# Antibody recognition of an Agaricales DRBM domain-containing protein

The target was a DRBM domain-containing protein from Agaricales.

Target sequence: MSTNQHFRMQLNNRCQYLGKSHKFEDSTTGPQHQPTWTSIAYVNGIEYGQGSGPSRDVAKERAAQQALNALG

Starting antibody Fv, numbered sequentially along each chain: VH: EVQLLESGGGVVQPGGSLRLSCAASGFTFDLHEMNWVRQAPGRGLEWVSAIDGDGETAYYADSVKGRFTISRDNSKNTLYLQMNSLRAEDTAVYYCAKPNTTRVPIGASGGLAYWGQGTLVTVSS VL: DIVMTQSPLSLPVTPGEPASISCRSSQSVLNSRGRNKLDWYLQKPGQSPQLLIYLASNRFSGVPDRFSGSGSGTDFTLKISRVEAEDVGVYYCMQYLQFPYTFGQGTRLEIK

A model of the two together, with the target as the first chain:
């Protein structure tokens, strides 16, 4: 799981199958040299997942995982 | 200062290919979704494609799916659009554009805050 | 796809008078965090588009306060309180709630 986490790809595929549009919105807070990343995964404009982490990739993967769980 | 500079436009025959580039400076390139928007002569704006800041996820207008490929090289601060199987209706000025990213809060960025000058693609026989 | 419809498509205005441009979306552009993912752009003759208003009502940096945006959900309005000669061009609304992003047809503002 952790070494082959492609939740973003899985979310993309699931949304294509369901005929839904997905979109990530990312932001940072904290010191510029050590930001905290936050990512929200939207499906048709509705938040399905949110993730935070020390990098964009970690935040997006966490958001995607949560969104997949919510989509079922 | 944010700067976006497109290049690679030209005249090409139907069925041909072109690769557009957009050189970016004045901001942290890999933080931002990048977009291509086109405008046929005398016509309105049409969104073409977008790609995430990390280059992992790309999105396309139906009119270009399967023919165009958006990509980015974050080490070179450059956005690309590979255009294959070009048609007359692809004739347009192509702009690269990026959202306004205020540092906080999430979702506060505007759609397309900064635009390049555009590069003209003419598809004619 | 979310269809964006602008009216009027042509807007001749006397300098110093107000102007109003309407944009209607085929479905709501309000996201679950209460933000209307709707921008307004101006394209002056011979220039690239420039952002005027983001998130329906926020003026972008450097945009004069005679420009204001309002509305929510499916109905949006751009107002110019006193039109100046430099305001001529084509105005576009665009939704960015979801891909594909879509623009209105444009409203050509001209001095009459």
């Amino acid at each position: 799981m952790s070494t082959n986490q492609h939740f973003r790809m899985q979310l993309n595929n699931r949304c294509q199958y369901l005929g839904k549009s997905h979109k990530f919105e990312d932001s940072t807070t904290g010191p510029q040299h050590q930001p905290t990343w936050t990512s929200i995964a939207y499906v048709n404009g509705i938040e399905y997942g949110q993730g935070s982490g020390p990098s964009r990739d970690v935040a997006k993967e966490r958001a995607a995982q949560q969104a997949l769980n919510a989509l079922g | 200062e944010v700067q976006l500079l497109e290049s690679g436009g030209g005249v090409v025959q139907p069925g041909g290919s072109l690769r557009l580039s957009c050189a970016a400076s004045g901001f942290t390139f890999d933080l931002h979704e990048m977009n291509w928007v086109r405008q046929a002569p005398g016509r309105g704006l049409e969104w073409v494609s977008a790609i995430d800041g990390d280059g992992e996820t790309a999105y396309y207008a139906d009119s270009v799916k399967g023919r165009f490929t958006i990509s980015r090289d974050n080490s070179k601060n450059t956005l690309y659009l590979q255009m294959n199987s070009l048609r007359a209706e692809d004739t347009a000025v192509y702009y690269c554009a990026k959202p306004n990213t205020t540092r906080v809060p999430i979702g506060a960025s505007g759609g397309l805050a900064y635009w390049g000058q555009g590069t003209l693609v003419t598809v004619s026989s | 796809d979310i269809v964006m419809t602008q009216s009027p498509l042509s807007l001749p205005v006397t300098p110093g008078e107000p102007a109003s441009i309407s944009c209607r979306s085929s479905q709501s552009v309000l996201n679950s965090r209460g933000r209307n993912k709707l921008d307004w752009y101006l394209q002056k003759p011979g220039q690239s588009p420039q952002l005027l208003i983001y998130l329906a009502s926020n003026r972008f940096s450097g945009v004069p306060d005679r420009f204001s945006g309002s509305g929510s959900g499916t109905d949006f309005t751009l107002k110019i309180s006193r039109v100046e000669a430099e305001d001529v061009g084509v105005y576009y609304c665009m939704q960015y709630l979801q891909f594909p992003y879509t623009f209105g047809q444009g409203t050509r503002l001209e001095i009459k």

Every structure and binding outcome described here was predicted by computation, not measured.

## The VH CDR3 loop

The first round made the change VH R103Q. The arginine had rested against target T29 and hydrogen-bonded to the backbone of target G30. Predicted binding was stronger, and the change was kept. The glutamine made no lasting contact with the target, so the contacts did not explain the gain.

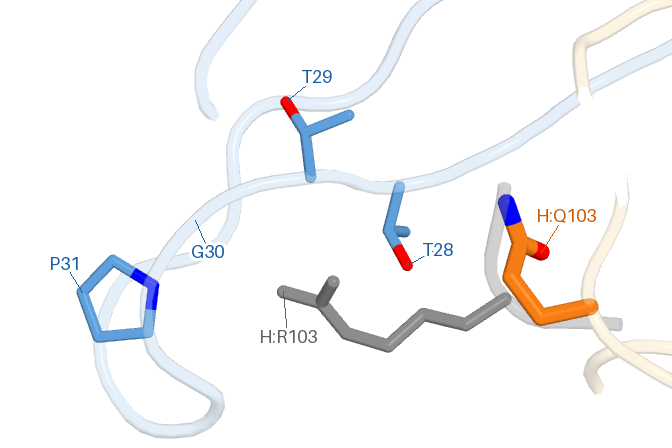
VH R103Q near target T28, T29, G30 and P31, with the old side chain in gray, the new in orange and the target residues in blue. In every panel, a dashed line is a polar contact in that particular model; a bond that most other predictions lack is treated as absent in the text.

## VH CDR2 and the VL loops

Round 2 combined VH D52H, G53S and E56D. VH D52 had formed a salt bridge with target K60, while VH G53 and E56 only grazed target R56 and R8, respectively. The variant greatly underperformed the best design so far in silico and was dropped. It could not be placed reliably on the target; losing the negative charge facing K60 was a plausible cause.

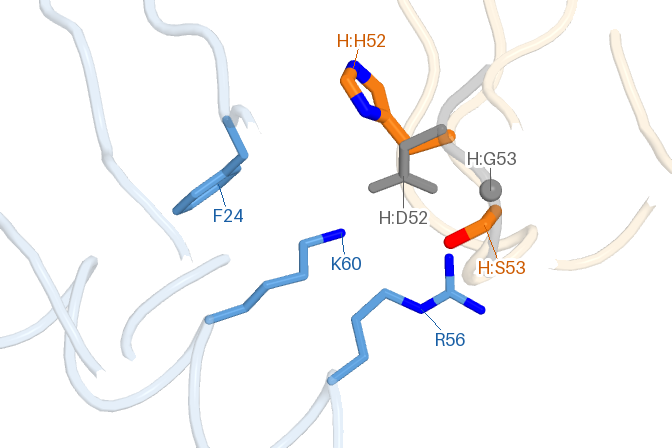
VH D52H and G53S, overlaid on the earlier design's pose, with target F24, R56 and K60.

Round 3 tried VH D52S and Y59P with VL S32Y. VH D52 had paired with target K60, and VH Y59 had brushed target H22, K23 and F24. VL S32 had fitted against target I46, hydrogen-bonding to the backbone of target G45 and E47. Predicted binding was much weaker, and no dependable pose emerged. A lost charge pair, a backbone constrained by proline or crowding by tyrosine could each have contributed.

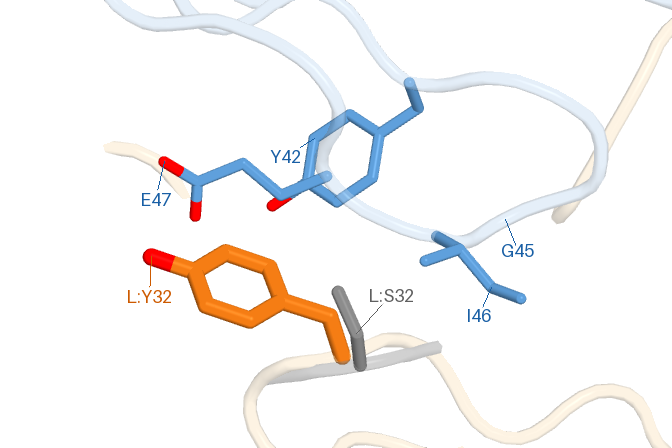
VL S32Y, overlaid on the earlier design's pose, with target Y42, G45, I46 and E47.

In round 4, VH G107S accompanied VL R33L and F99Y. The glycine had skimmed target E25. VL R33 had lain against target I40, paired with E47 and hydrogen-bonded to Q50, while VL F99 had contacted target K23 and made a backbone hydrogen bond to S21. The set was predicted to destabilize the complex severely. The pose was too uncertain to read, but R33L was a reasonable suspect, since leucine offers neither charge nor side-chain hydrogen bonds.

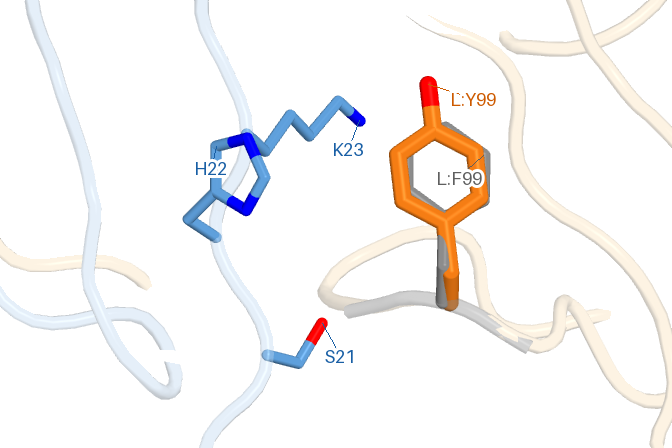
VL F99Y beside target S21, H22 and K23.

## The VH loops against the target's helices and strands

Round 5 introduced VH T57W, I106T and A113S. VH T57 had only just reached target H22 and K60, VH I106 had spread over target E25, D26, S27, T38 and I40, and VH A113 had no stable partner. The combination was predicted to boost binding and became the best design so far.

The tryptophan lay against target R8, N12, H22 and F24, whereas VH T106 merely brushed target Y42. VH E56 gained salt bridges to target R8 and K60, and VH D54 lost its bridge to R8. The broad indole ring, spanning helix and strand residues, probably helped, although this round could not separate the three changes.

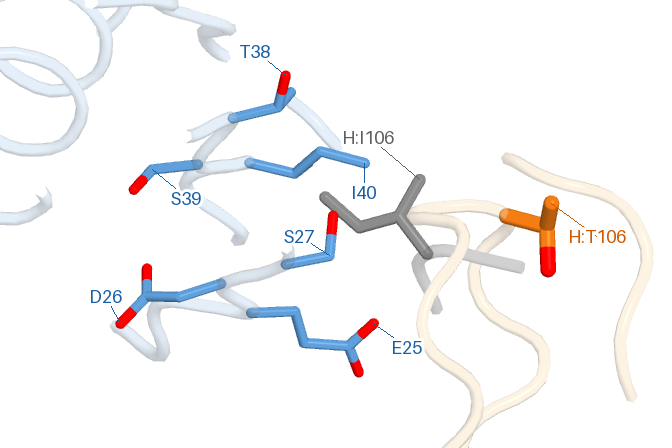
VH I106T with target E25, D26, S27, T38, S39 and I40.

Round 6 brought VH E33Q, D54Y and Y59H. VH E33 had been in marginal contact with target K23, and VH Y59 had hydrogen-bonded to target H22. VH D54 had leaned on target R56 and paired with K60, despite the like charge of nearby target D57. The variant was expected to be a far weaker binder. No trustworthy pose was found, but removing acidic groups opposite a basic surface may have cost electrostatic attraction.

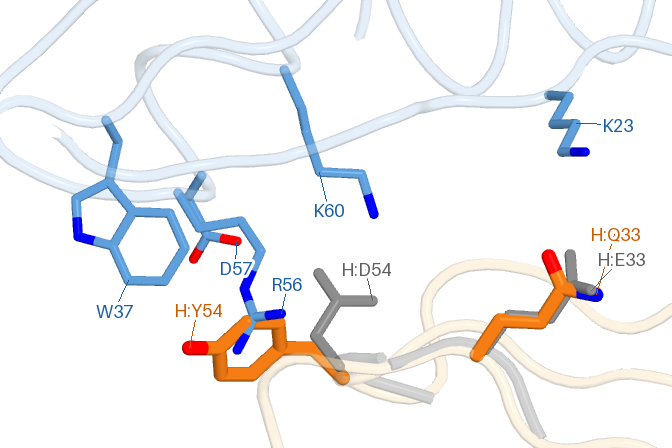
VH D54Y and E33Q, overlaid on the earlier design's pose, with target K23, W37, R56, D57 and K60.

Round 7 made a single change, VH D52Y, at the aspartate that paired with target K60. It was predicted to diminish binding sharply. The tyrosine lay against target H22 and hydrogen-bonded to its backbone, while the salt bridges from VH E56 to target K60 and from VH D30 to target R56 disappeared. Aromatic contact apparently could not replace a compact carboxylate beside the lysine.

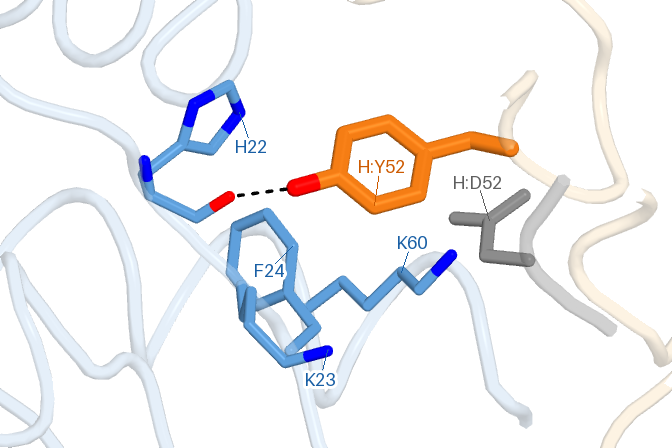
VH D52Y with target H22, K23, F24 and K60.

Round 8 combined VH W57D, Q103A and A108P. The tryptophan had covered target R8, N12, H22 and F24, the glutamine by then had a backbone hydrogen bond to target S27, and the alanine had no regular contact. Predicted binding was weaker. The new VH D57 paired with target K60 and VH P108 met target E25, but VH A103 had no partner and VH E56 lost its salt bridges. An extra acid seemed a poor exchange for the ring's broad surface.

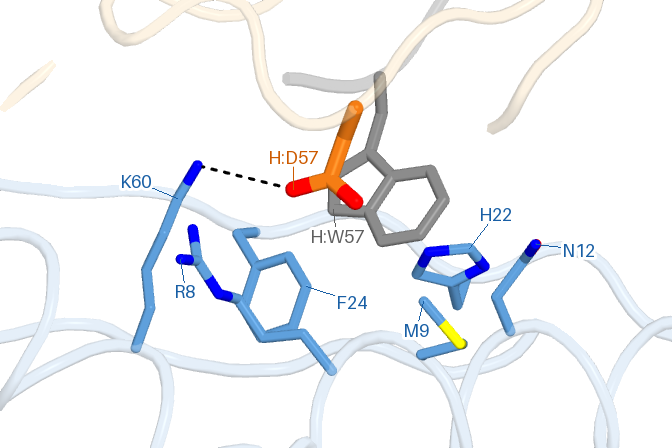
VH W57D with target R8, M9, N12, H22, F24 and K60.

In round 9, VH E33P and T106R came with VL F99D. VH E33 and T106 had lightly touched target K23 and Y42, respectively, and VL F99 had rested on K23. In silico, the variant underperformed by a wide margin. The arginine hydrogen-bonded to target T38, the proline had no persistent contact, and the aspartate only grazed target S21. Losing the aromatic cover over K23 may have mattered, as may loop distortion by proline.

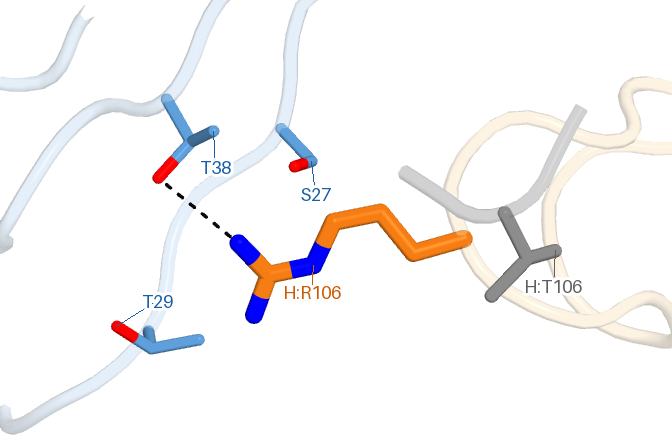
VH T106R with target S27, T29 and T38.

Round 10 tested VH E56D, W57V and S109K. VH E56 had bridged target R8 and K60, VH W57 had spanned target R8, N12, H22 and F24, and VH S109 had skimmed target E25. A much weaker binder was expected from these changes. VH D56 kept the bridge to R8 but sat near the like charge of target D57. The valine scarcely reached H22, and the lysine only brushed target E25 and D26. Shortening the neighboring side chains at VH 56 and 57 probably spoiled both packing and charge pairing.

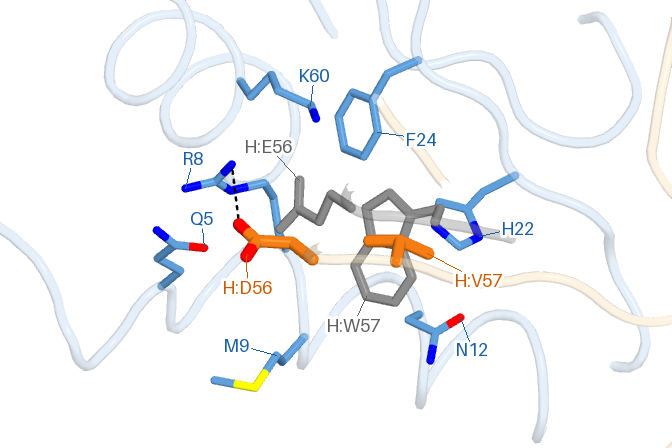
VH W57V and E56D with target R8, N12, H22, F24 and K60.

## VL CDR3 and VH CDR2

Round 11 joined VH A58T to VL Y96F and F99Y. VH A58 had no settled contact, VL Y96 had grazed target K23, and VL F99 had lain against that lysine. The changes were predicted to stabilize the complex, and all three were carried forward.

Contacts at these positions stayed much the same, so the reason was unclear. A close approach between the positive charges of VL K37 and target K23 disappeared, which may have eased repulsion. VL F99Y was evidently acceptable here, hinting that its companions caused the loss in round 4.

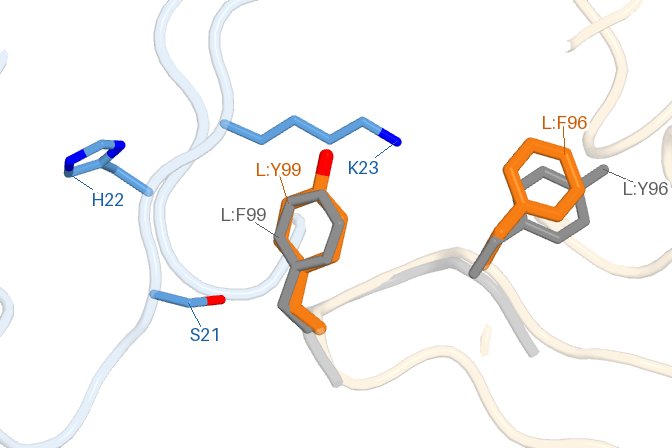
VL F99Y and Y96F beside target S21, H22 and K23.

Round 12 paired VH E56D and T101L with the reversion VL F96Y. VH E56 had lain along target R8 and bridged it and K60, VH T101 had no stable contact, and VL F96 had just reached target K23. Predicted binding was far weaker than for the best design so far. Yet VH D56 kept the salt bridges, VL Y96 made a backbone hydrogen bond to K23, and VH L101 found no partner. VH Y59 lost a hydrogen bond to target H22 and VL R33 left target I40, but these shifts hardly explained so large a decline.

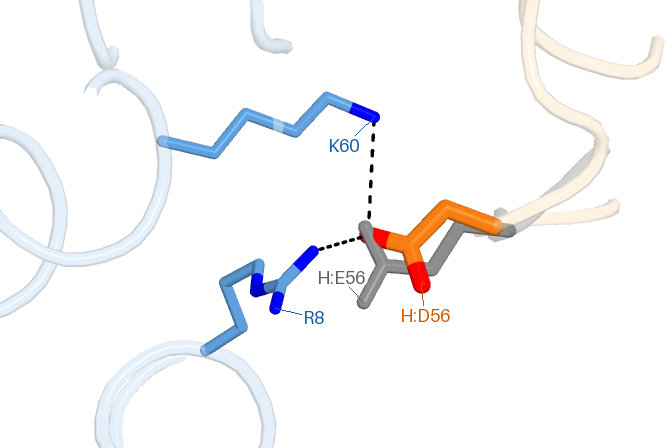
VH E56D with target R8 and K60.

Round 13 tried VH E56D and W57V with VH T101D. The glutamate had paired with target R8 and K60, the tryptophan had covered target R8, N12, H22 and F24, and the threonine had no partner. This variant underperformed in silico. VH D56 only brushed target Q5 and M9, VH V57 skimmed N12 and H22, and VH D101 stayed unengaged. VH D54 also lost its bridge to K60. The shorter side chains again seemed unable to maintain this part of the interface.

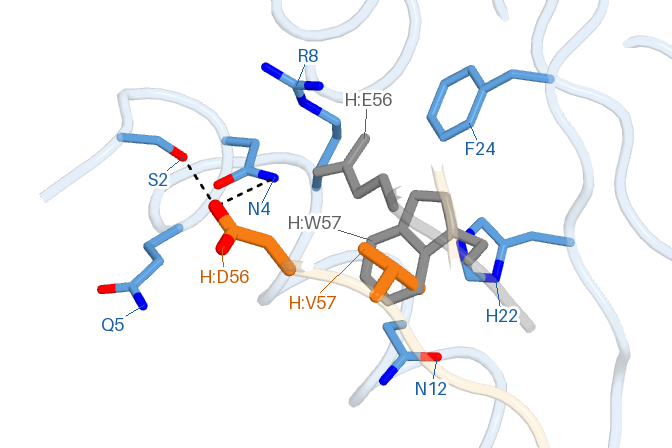
VH W57V and E56D with target Q5, R8, N12, H22 and F24.

## VH CDR3 and the VL loops along the strands

Round 14 made only VH N100W, at a position without lasting target contact. The change was predicted to diminish binding. The tryptophan made no contact either, but VH T106 lost the packing against target E25 and I40 and the hydrogen bond to target S27 that it had in the best design so far. The added bulk probably acted indirectly, by reshaping the loop.

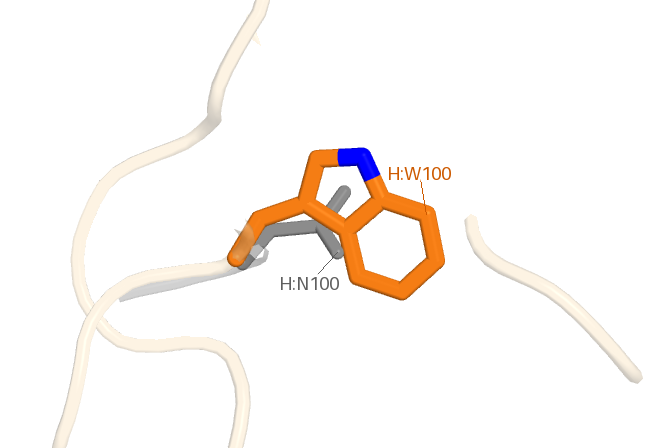
VH N100W, with no target residue near enough to be drawn.

Round 15 combined VH V104T with VL R33K and Y101F. VH V104 had rested on target T29, VL R33 had engaged target I40, E47 and Q50, and VL Y101 had hydrogen-bonded to target K23. Together the changes were predicted to destabilize the complex greatly.

The threonine only grazed target S27, the lysine kept just the E47 salt bridge, and the phenylalanine, lacking a hydroxyl, lost the bond to K23. VH T106 also lost its strand contacts, although VH E33 gained a bridge to K23. These conservative substitutions apparently sacrificed specific packing and hydrogen bonds.

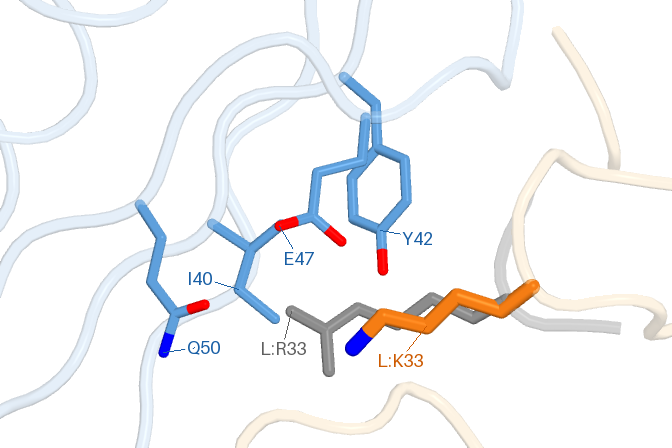
VL R33K with target I40, Y42, E47 and Q50.

## The CDR1 loops and VH CDR2

Round 16 introduced VH L31I, D52N and E56L. VH L31 had contacted target W37, VH D52 had paired with target K60, and VH E56 with both R8 and K60. Predicted binding was much weaker, and the model settled on no reliable pose. Neutralizing both acids was the likeliest reason, in keeping with the other replacements of VH D52.

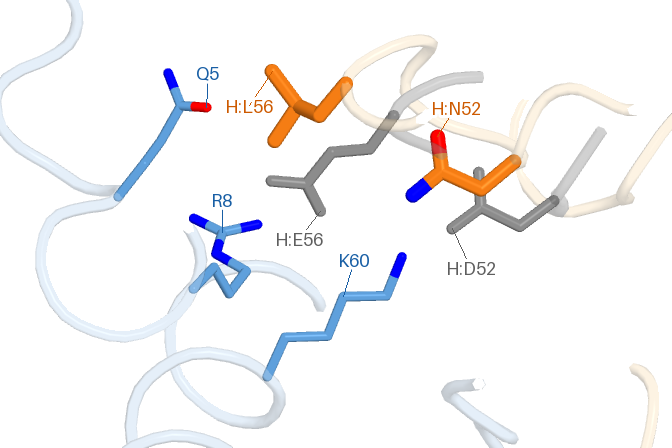
VH E56L and D52N with target Q5, R8 and K60.

In round 17, VH D30E and W57T accompanied VL R33K. VH D30 had held target R56 through a salt bridge and a backbone hydrogen bond. VH W57 had spanned target R8, N12, H22 and F24, and VL R33 had met target I40, E47 and Q50. The variant heavily underperformed in silico. VH E30 kept only the backbone bond, VH T57 scarcely reached H22, and VH E56 lost its salt bridges. VL K33 retained E47 and met target Y42, but gave up I40 and Q50. Losses on both chains probably added up.

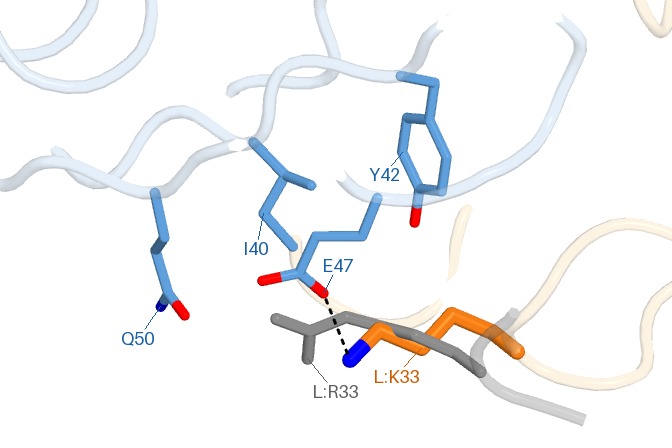
VL R33K beside target I40, Y42, E47 and Q50.

Round 18 tested VH W57T alone, removing the ring that lay against target R8, N12, H22 and F24. The result was expected to be a weaker binder. The threonine only brushed H22, and VH E56 lost its contacts with target R8 and K60. This isolated the tryptophan's contribution and suggested that it both supplied packing and positioned its acidic neighbor. The steeper decline in round 17 implied a further cost from VH D30E, VL R33K or both.

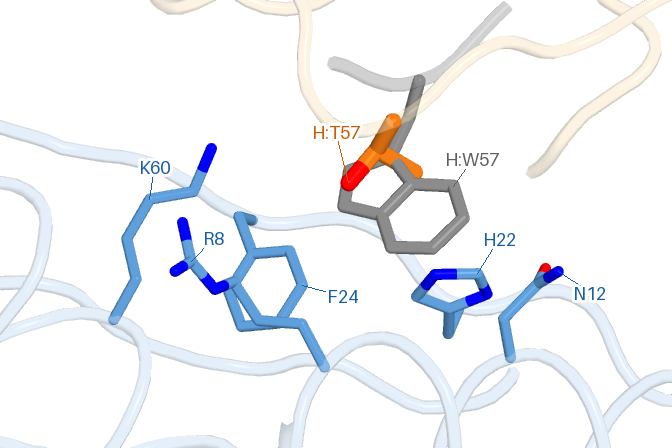
VH W57T with target R8, N12, H22, F24 and K60.

## The interface as a whole

The best design overall came from round 11 and carried VH T57W, A58T, R103Q, I106T and A113S with VL Y96F and F99Y. Its predicted binding was much stronger than that of the starting design, and its interface was modelled with moderate confidence.

Final design: VH: EVQLLESGGGVVQPGGSLRLSCAASGFTFDLHEMNWVRQAPGRGLEWVSAIDGDGEWTYYADSVKGRFTISRDNSKNTLYLQMNSLRAEDTAVYYCAKPNTTQVPTGASGGLSYWGQGTLVTVSS VL: DIVMTQSPLSLPVTPGEPASISCRSSQSVLNSRGRNKLDWYLQKPGQSPQLLIYLASNRFSGVPDRFSGSGSGTDFTLKISRVEAEDVGVYYCMQFLQYPYTFGQGTRLEIK

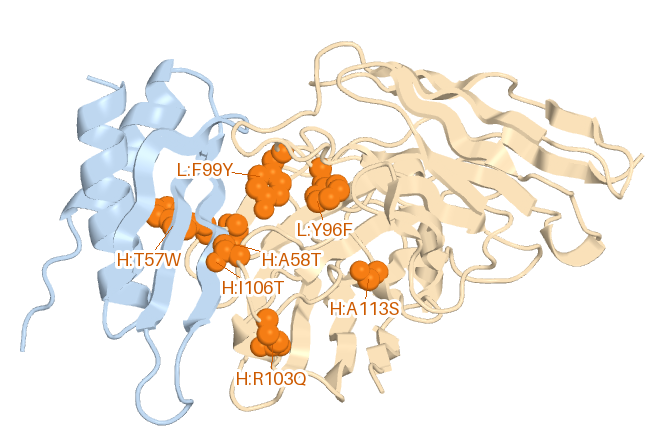
The final complex, with the target in pale blue, the binder in pale orange and the side chains that differ from the start as orange spheres.

The predictions favored acidic side chains at VH D30, D52, D54 and E56, facing target R8, R56 and K60, with the clearest evidence for aspartate at VH 52. Beside them, they favored tryptophan at VH 57, broad enough to cover target R8, N12, H22 and F24.

Along the strands, the preferred design used VL R33 to engage target I40, E47 and Q50, and the small VL S32 to reach the target backbone. Target K23 met an aromatic ring at VL 99 and a hydrogen bond from VL Y101, while VH Y59 held target H22 and VH V104 and T106 added packing. These preferences were less certain because they came from combined changes.

The predictions argued against neutralizing the VH CDR2 acids, shrinking VH 57 or placing a bulky ring at VH 100. Every variant with aspartate at VH 56 or lysine at VL 33 also underperformed in silico, though always alongside other changes, suggesting that reach and hydrogen-bond geometry mattered as well as charge.